# Designing a nanobody against a bacterial cupin

The target is a cupin domain-containing protein from bacteria.

Target sequence: MPLLHATDHQSFDIPGTRFTGLAAPSRGASETATWRLNVQPGTAGTPHRVTREEIFVALSGTAQATLNGEVLDIPAGDTLIVPASSTFALANPYDAPFEAIAIFPVGGEFVVGDAAPFTLPWAR

Starting nanobody, numbered sequentially rather than by an antibody scheme: QVQLVESGGGLVQAGGSLRLSCAASGSLKDFYSLGWYRQAPGKQREVVATSFFGLFTSYADSVKGRFTISRDNDKNTVDLQMNNLKPEDTADYYCRAMKARNGTDIKEYWGQGTQVTVSS

Co-folded model of the target and the binder:
């Protein structure tokens, strides 16, 4: 069934951020994973590196990204392209929740500090 | 001030198992990264396993499928279950915890280490 119902989505929480898995291999997508994120006000970003290109489509609020050392605001309506091998952090220092859709290739990995690369649970 | 204390090391035969435990004096929920590292004689310290936010885990290739990192928020410990041990796993094992402070200011804490010896 290529249509995925909203009532079947699974959410994953870390402090200040909720991730909601949309498309993933476990749900029938073979090439592209997608998820929604909600970043609460005051949430600090965690620097990490992405192994593949990641795209964010901002839906509401404003986030502050640090991309390869450059600080950028991402207001609702904007799209951010995070190139493969970029160092990236996403924070919300503002007073409203930030919501966005993230798009990432299946098999893309995250690297935090000196740890081994890993895949995201909601993109599997 | 956070203190980390490792336990569970010892001598074990190849193919055996050990469970290391790292007890923290503060709440582990405050740390975004909890991990185990090891240092064999004459080698640099290397990452073994890391847990991020209690949601993501990563493992060195040499231990994948044999080692499992876990946290117990009730006991305030982070544990490393080591199965199918090999002589090359012989090392001092260290617990590391990291928390973010403002911006990119990261504070890290290390335990004193526990020795694991795997005999062939």
């Amino acid at each position: 069934m290529p249509l995925l119902h909203a009532t079947d989505h699974q959410s994953f929480d870390i402090p200040g951020t909720r991730f909601t898995g949309l498309a993933a291999p476990s749900r029938g997508a073979s090439e592209t994973a997608t998820w929604r994120l909600n970043v609460q006000p005051g949430t600090a970003g965690t620097p990490h590196r992405v192994t593949r290109e990641e795209i964010f489509v901002a839906l509401s609020g404003t986030a502050q990204a640090t991309l390869n050392g450059e600080v950028l605001d991402i207001p609702a309506g904007d799209t951010l392209i995070v190139p493969a091998s970029s160092t990236f952090a996403l924070a919300n220092p503002y007073d409203a929740p930030f919501e966005a859709i993230a798009i990432f290739p299946v098999g893309g990995e995250f690297v935090v500090g000196d740890a081994a690369p890993f895949t995201l649970p909601w993109a599997r | 001030q956070v203190q980390l204390v490792e336990s569970g090391g010892g001598l074990v035969q190849a193919g055996g198992s050990l469970r290391l435990s790292c007890a923290a004096s503060g709440s582990l929920k405050d740390f975004y990264s909890l991990g185990w590292y090891r240092q064999a004689p004459g080698k640099q310290r290397e990452v073994v396993a890391t847990s991020f936010f209690g949601l993501f885990t990563s493992y060195a290739d040499s231990v994948k499928g044999r080692f499992t990192i876990s946290r117990d928020n009730d006991k305030n410990t982070v544990d490393l279950q080591m199965n199918n041990l090999k002589p090359e796993d012989t090392a001092d094992y260290y617990c590391r915890a990291m928390k973010a402070r403002n911006g990119t200011d990261i504070k890290e804490y290390w335990g004193q280490g526990t020795q694991v010896t795997v005999s062939s």

Every structure and binding outcome here comes from computation, not measurement.

## CDR2 and its neighbours

Problem 1: What happens when the binder's aromatic residues in CDR1 and CDR2 are changed by Y32W + F52W + F53H?

Solution: Predicted affinity decreases, and the starting design remains the running best. Originally, Y32 rests on target T46, F52 on target V112, A115 and F118, and F53 on target I14 and P15. The variant cannot be placed reliably, so its contacts are unknown. The tryptophans may be too bulky, or histidine too polar, but no swap can be singled out.

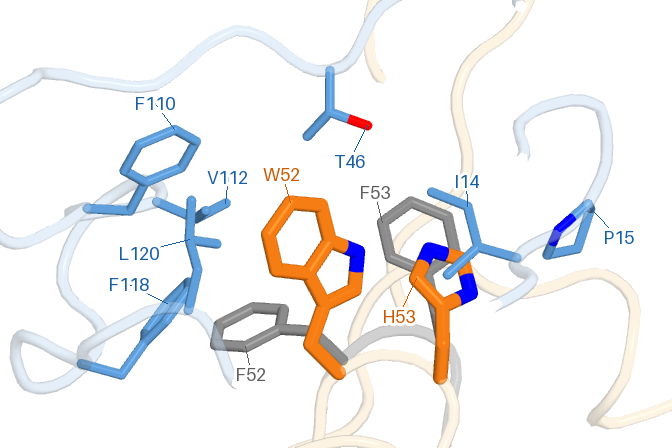
F52W and F53H near target I14, P15, V112 and F118, with old side chains gray, new ones orange and target residues blue. These views use one predicted model apiece and draw its polar contacts as dashes; a bond that most other predictions lack is treated as absent in the text.

Problem 2: How does the binder fare with F53I + L55H + F56Y, all in CDR2?

Solution: It ranks far lower, and the swaps are dropped. In the running best, binder F53 and L55 both touch target I14, while F56 lies against target F118, L120, P121 and W122. Histidine and tyrosine would bring polar groups to these mostly nonpolar surfaces, but without a trustworthy pose the cause stays open.

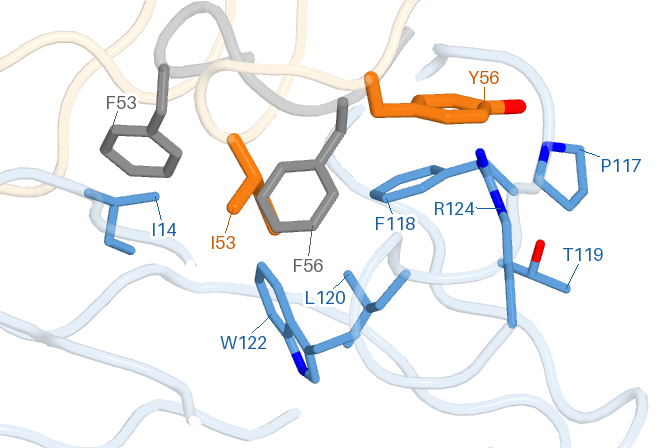
F56Y and F53I, with target residues including I14, F118, L120 and W122.

Problem 3: What does S58M, a longer side chain in CDR2, do on its own?

Solution: It is predicted to weaken binding, so serine stays. Binder S58 touches target A116 and F118 and hydrogen-bonds to the A116 backbone. Methionine has no hydroxyl to make that bond, which may be the cost, although the variant's placement is too uncertain to tell.

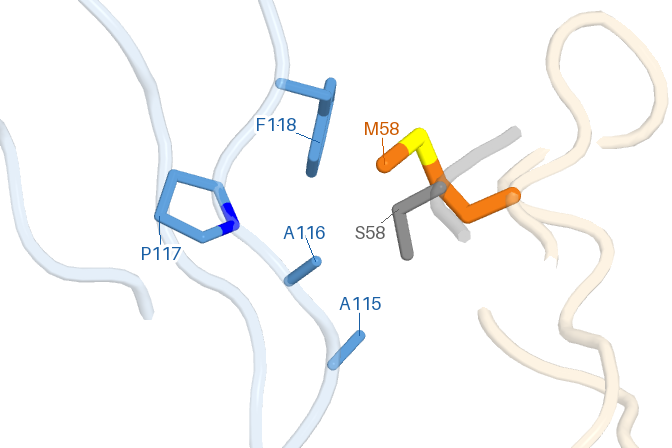
S58M beside target A115, A116, P117 and F118.

Problem 4: What follows from F53I + Y59V + R96G, spanning CDR2 and CDR3?

Solution: The swaps are predicted to destabilize the complex and are not kept. Beforehand, F53 covers target I14 and P15, Y59 only grazes target A116, and R96 forms a salt bridge with target D114. Glycine cannot supply that charge pair, a plausible loss, but the swaps come together and yield no dependable pose.

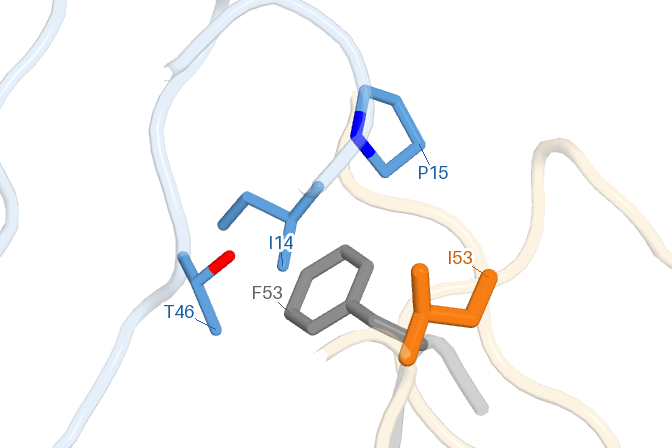
F53I near target I14, P15 and T46.

## CDR2 along the target's loops

Problem 5: What is the effect of F56I, which trades a CDR2 ring for a branched side chain?

Solution: Predicted affinity increases, making this the running best. Binder F56 touches target F118, L120, P121 and W122, whereas I56 keeps only F118 and P121. Lost contacts do not explain a gain, though perhaps the smaller side chain fits this loop more comfortably.

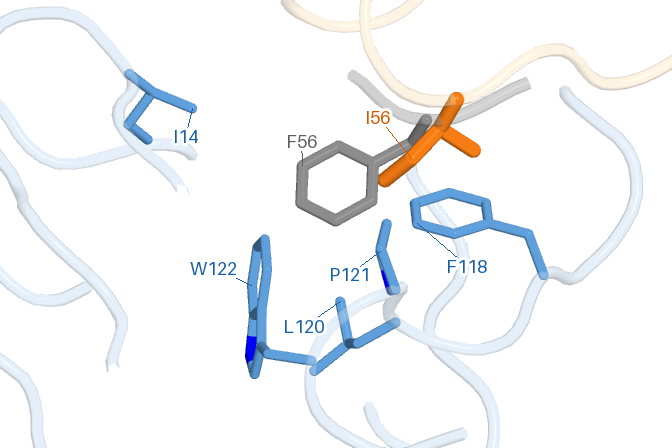
F56I with target F118, L120, P121 and W122.

Problem 6: With I56 in place, how does the binder respond to F53L?

Solution: It ranks about the same, and the running best keeps F53. In this background, phenylalanine and leucine both lie against target I14 and T46, so one nonpolar group seems able to stand in for the other. Binder L55, A100 and T104 gain contacts with target I14, P47 and T87, respectively, without clear benefit.

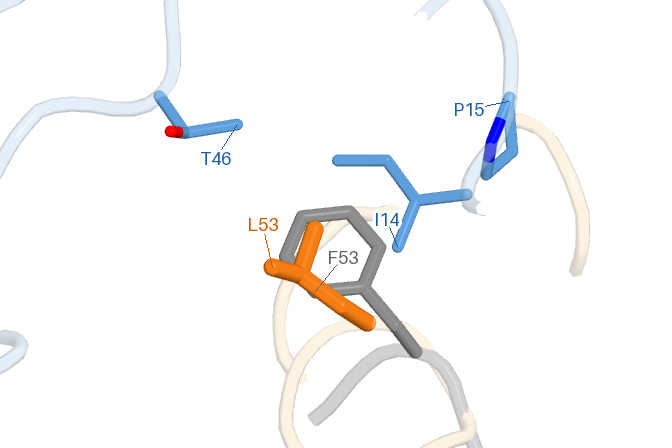
F53L beside target I14, P15 and T46.

Problem 7: What if I56E puts a negative charge in CDR2?

Solution: It is predicted to strengthen binding greatly, and E56 joins the running best. Isoleucine touches target F118 and P121. Glutamate keeps the F118 contact and forms a salt bridge with target R124. The likely advantage is that its carbon stem can lie on the ring while its charged tip meets the arginine.

Other contacts shift too. Binder S58, A100 and T104 now reach target A115, P47 and T87, respectively, while F52 leaves target A115 and F53 leaves target T46.

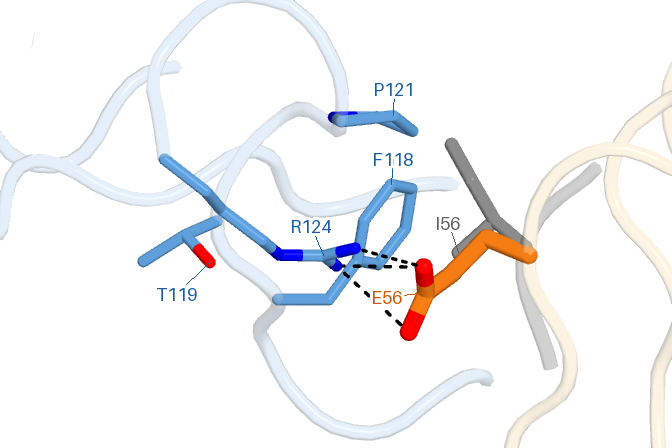
I56E with target F118, T119, P121 and R124.

Problem 8: How does S58Y, which carries a hydroxyl on a large ring, compare?

Solution: The variant ranks lower and is set aside. Binder S58 touches target A115 and hydrogen-bonds to the backbone of target A116. Y58 lies against both residues but loses the bond, probably because its hydroxyl sits much farther out. The ring apparently offers too little in exchange.

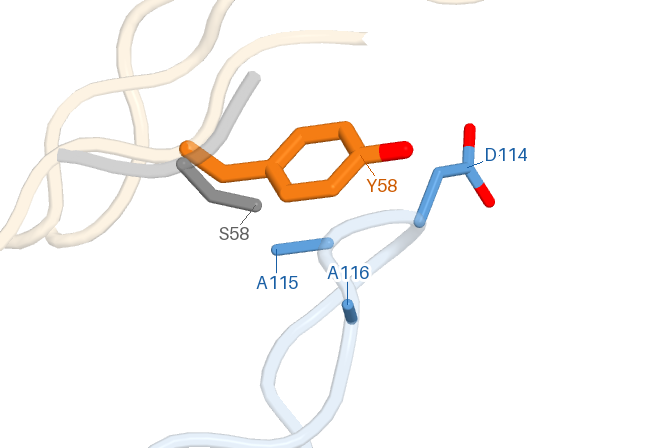
S58Y next to target D114, A115 and A116.

Problem 9: What does F53L do now that the binder carries E56?

Solution: Predicted affinity decreases sharply, so F53 stays. Here phenylalanine touches target I14 and P15, while leucine reaches only I14. Binder V47 and S58 lose contact with target D114 and A115, respectively, although T50 gains target A115 and L55 gains target W122.

The same swap makes little difference in trial 6, where F53 has no firm P15 contact to lose. This suggests that the ring's value depends on how the rest of CDR2 sits.

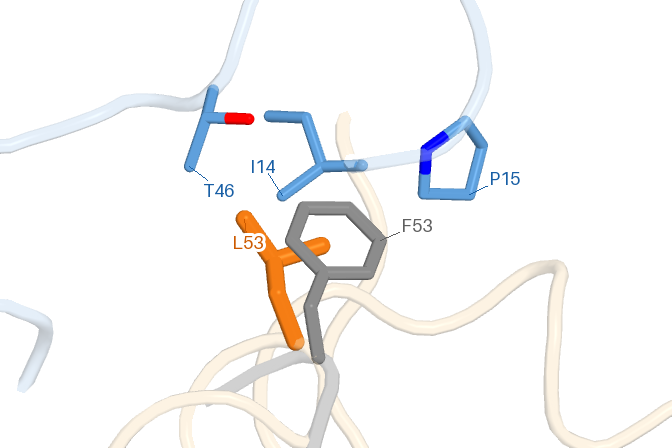
F53L in the E56 background, with target I14, P15 and T46.

Problem 10: What comes of enlarging a small CDR2 residue with T50F?

Solution: The swap is predicted to destabilize the complex and is discarded. Binder T50 only brushes target A115, whereas F50 meets target V112, A115 and F118. Binder V47 also gains target A115, but S58 loses it, and A100 loses target P47. The new ring may crowd a patch that binder F52 already covers.

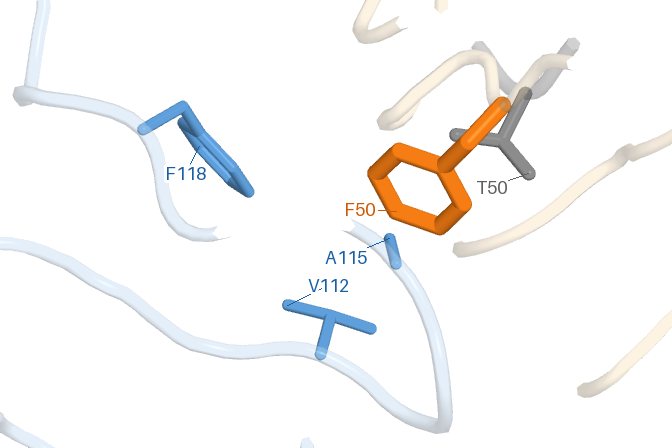
T50F with target V112, A115 and F118.

Problem 11: Where does F52V + F53D + E56M, which moves a negative charge along CDR2, leave the design?

Solution: It ranks lower, leaving the running best unchanged. Like F52, V52 touches target V112 and F118. D53 keeps target I14, loses P15 and hydrogen-bonds to target T46. M56 lies against target F118, P121 and W122 but cannot pair with R124. Elsewhere, binder T50 takes over target A115 from S58, and V47 loses target D114. The missing salt bridge and a charge beside nonpolar I14 are both plausible costs that this trial cannot separate.

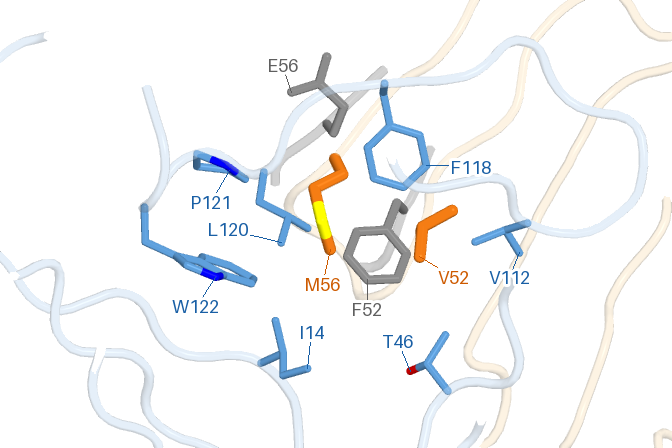
E56M and F52V, with target residues including V112, F118, P121 and W122.

## CDR3 and the other binding loops

Problem 12: What results from F53S + E56K + G103Q, the last of them in CDR3?

Solution: Together they are predicted to weaken binding greatly, and none is kept. Before the swaps, F53 covers target I14 and P15, E56 pairs with target R124, and G103 skims target P47, T66 and A89. No reliable pose emerges, so explanations are tentative: serine offers little nonpolar surface, lysine could repel R124, and glutamine needs more room than glycine.

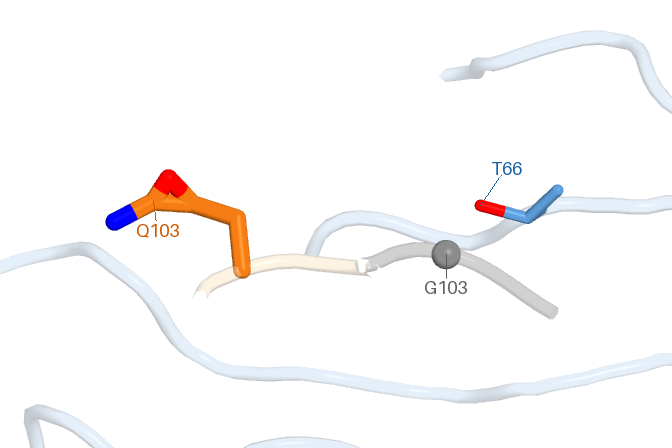
G103Q near target T66, with the variant superimposed on the earlier design's pose.

Problem 13: How do the nonpolar swaps S58M + N102L + T104F, in CDR2 and CDR3, affect the complex?

Solution: They are predicted to stabilize it, and all enter the running best. Binder N102 has no consistent partner, but L102 rests on target G42 and P93. T104 touches target T66, T87, F88 and A89, whereas F104 spreads over the target's strands at Q64, A65, T66, V71, A89 and A91. M58 gives up serine's backbone hydrogen bond but lies along target A115, A116 and F118, and T50 gains target A115.

Since S58M alone ranks lower in trial 3, the wider CDR3 coverage may drive the gain. The background has changed, however, and no swap is isolated here.

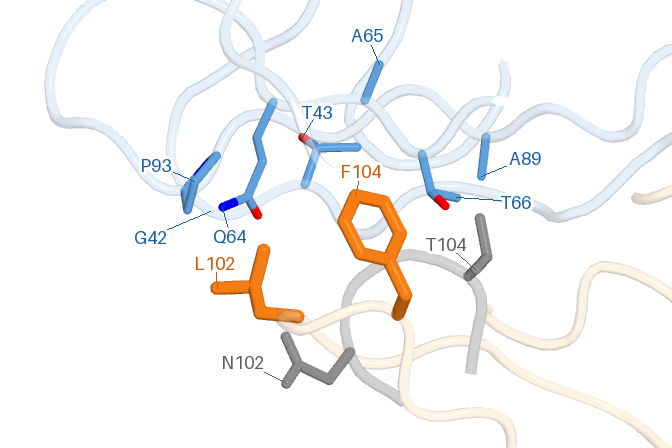
T104F and N102L near target G42, Q64, T66, A89 and P93, with the old binder superimposed on the new pose.

Problem 14: What happens when CDR3 takes A100L + F104I + I106Y?

Solution: Predicted affinity decreases steeply, and the running best stands. A100 lightly touches target A44, G45 and P47, while L100 settles against target A44, G45 and T46. Of the target patch under F104, I104 retains only T66 and A89. Y106 merely grazes target P47, on which I106 rests, and M58 loses target A115. Reduced coverage of the strands and P47 probably outweighs anything leucine adds.

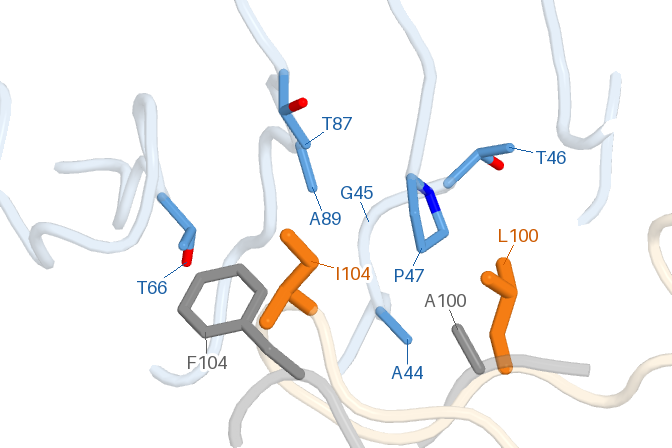
F104I and A100L, with target residues including A44, G45, T46, T66 and A89.

Problem 15: What is the result of D30L + T50S + L55H, across CDR1 and CDR2?

Solution: Predicted affinity is essentially unchanged, so the swaps are not carried forward. L30 rests on target P15, which D30 hardly reaches. H55 trades leucine's contact with target I14 for target F12 and a hydrogen bond to the backbone of target D13. Meanwhile, S50 nearly loses threonine's contact with target A115, and the salt bridge from binder R96 to target D114 disappears. Gains and losses may cancel.

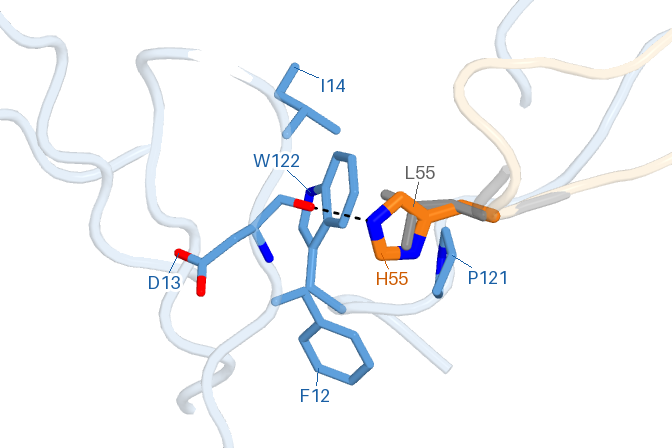
L55H near target F12, D13, I14, P121 and W122.

## The whole interface

The best design overall comes from trial 13. It differs from the start by F56E + S58M + N102L + T104F, ranks far higher, and has a confidently predicted interface.

Final sequence: QVQLVESGGGLVQAGGSLRLSCAASGSLKDFYSLGWYRQAPGKQREVVATSFFGLETMYADSVKGRFTISRDNDKNTVDLQMNNLKPEDTADYYCRAMKARLGFDIKEYWGQGTQVTVSS

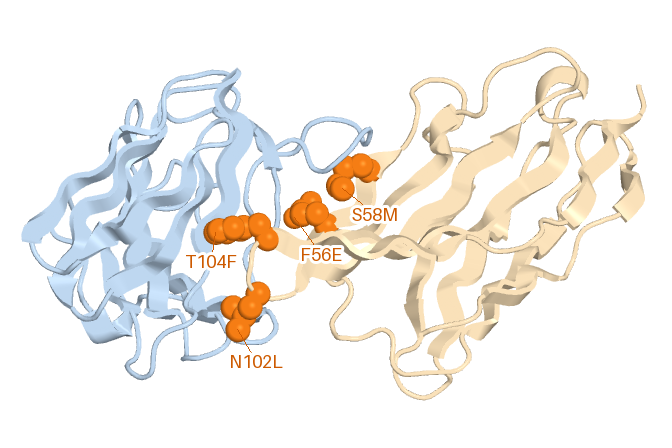
The final complex, with the target pale blue, the binder pale orange and the side chains that differ from the start as orange spheres.

In CDR2, the predictions most clearly favor glutamate at binder position 56, lying on target F118 and pairing with target R124. Alongside it, they favor phenylalanine at 53 over target I14 and P15, and a small residue at 50 beside target A115. Position 58 seems to depend on context: serine is preferred in single swaps, while methionine succeeds in company with the CDR3 changes.

In CDR3, the favored combination puts leucine at 102 against target G42 and P93, a broad aromatic ring at 104 across the target's strands, and isoleucine at 106 on target P47. Other binder contacts persist from the start, though none is tested alone: Y32 on target T46, F52 on target V112 and F118, L55 on target I14, and the polar pairing of Y37 and R96 with target D114.

The predictions disfavor bulky rings at binder positions 50 and 58, and leucine at 53 once E56 is present. Less certainly, since the evidence comes from combined swaps, they also disfavor polar residues at 53, a positive charge at 56 and a smaller side chain in place of F104.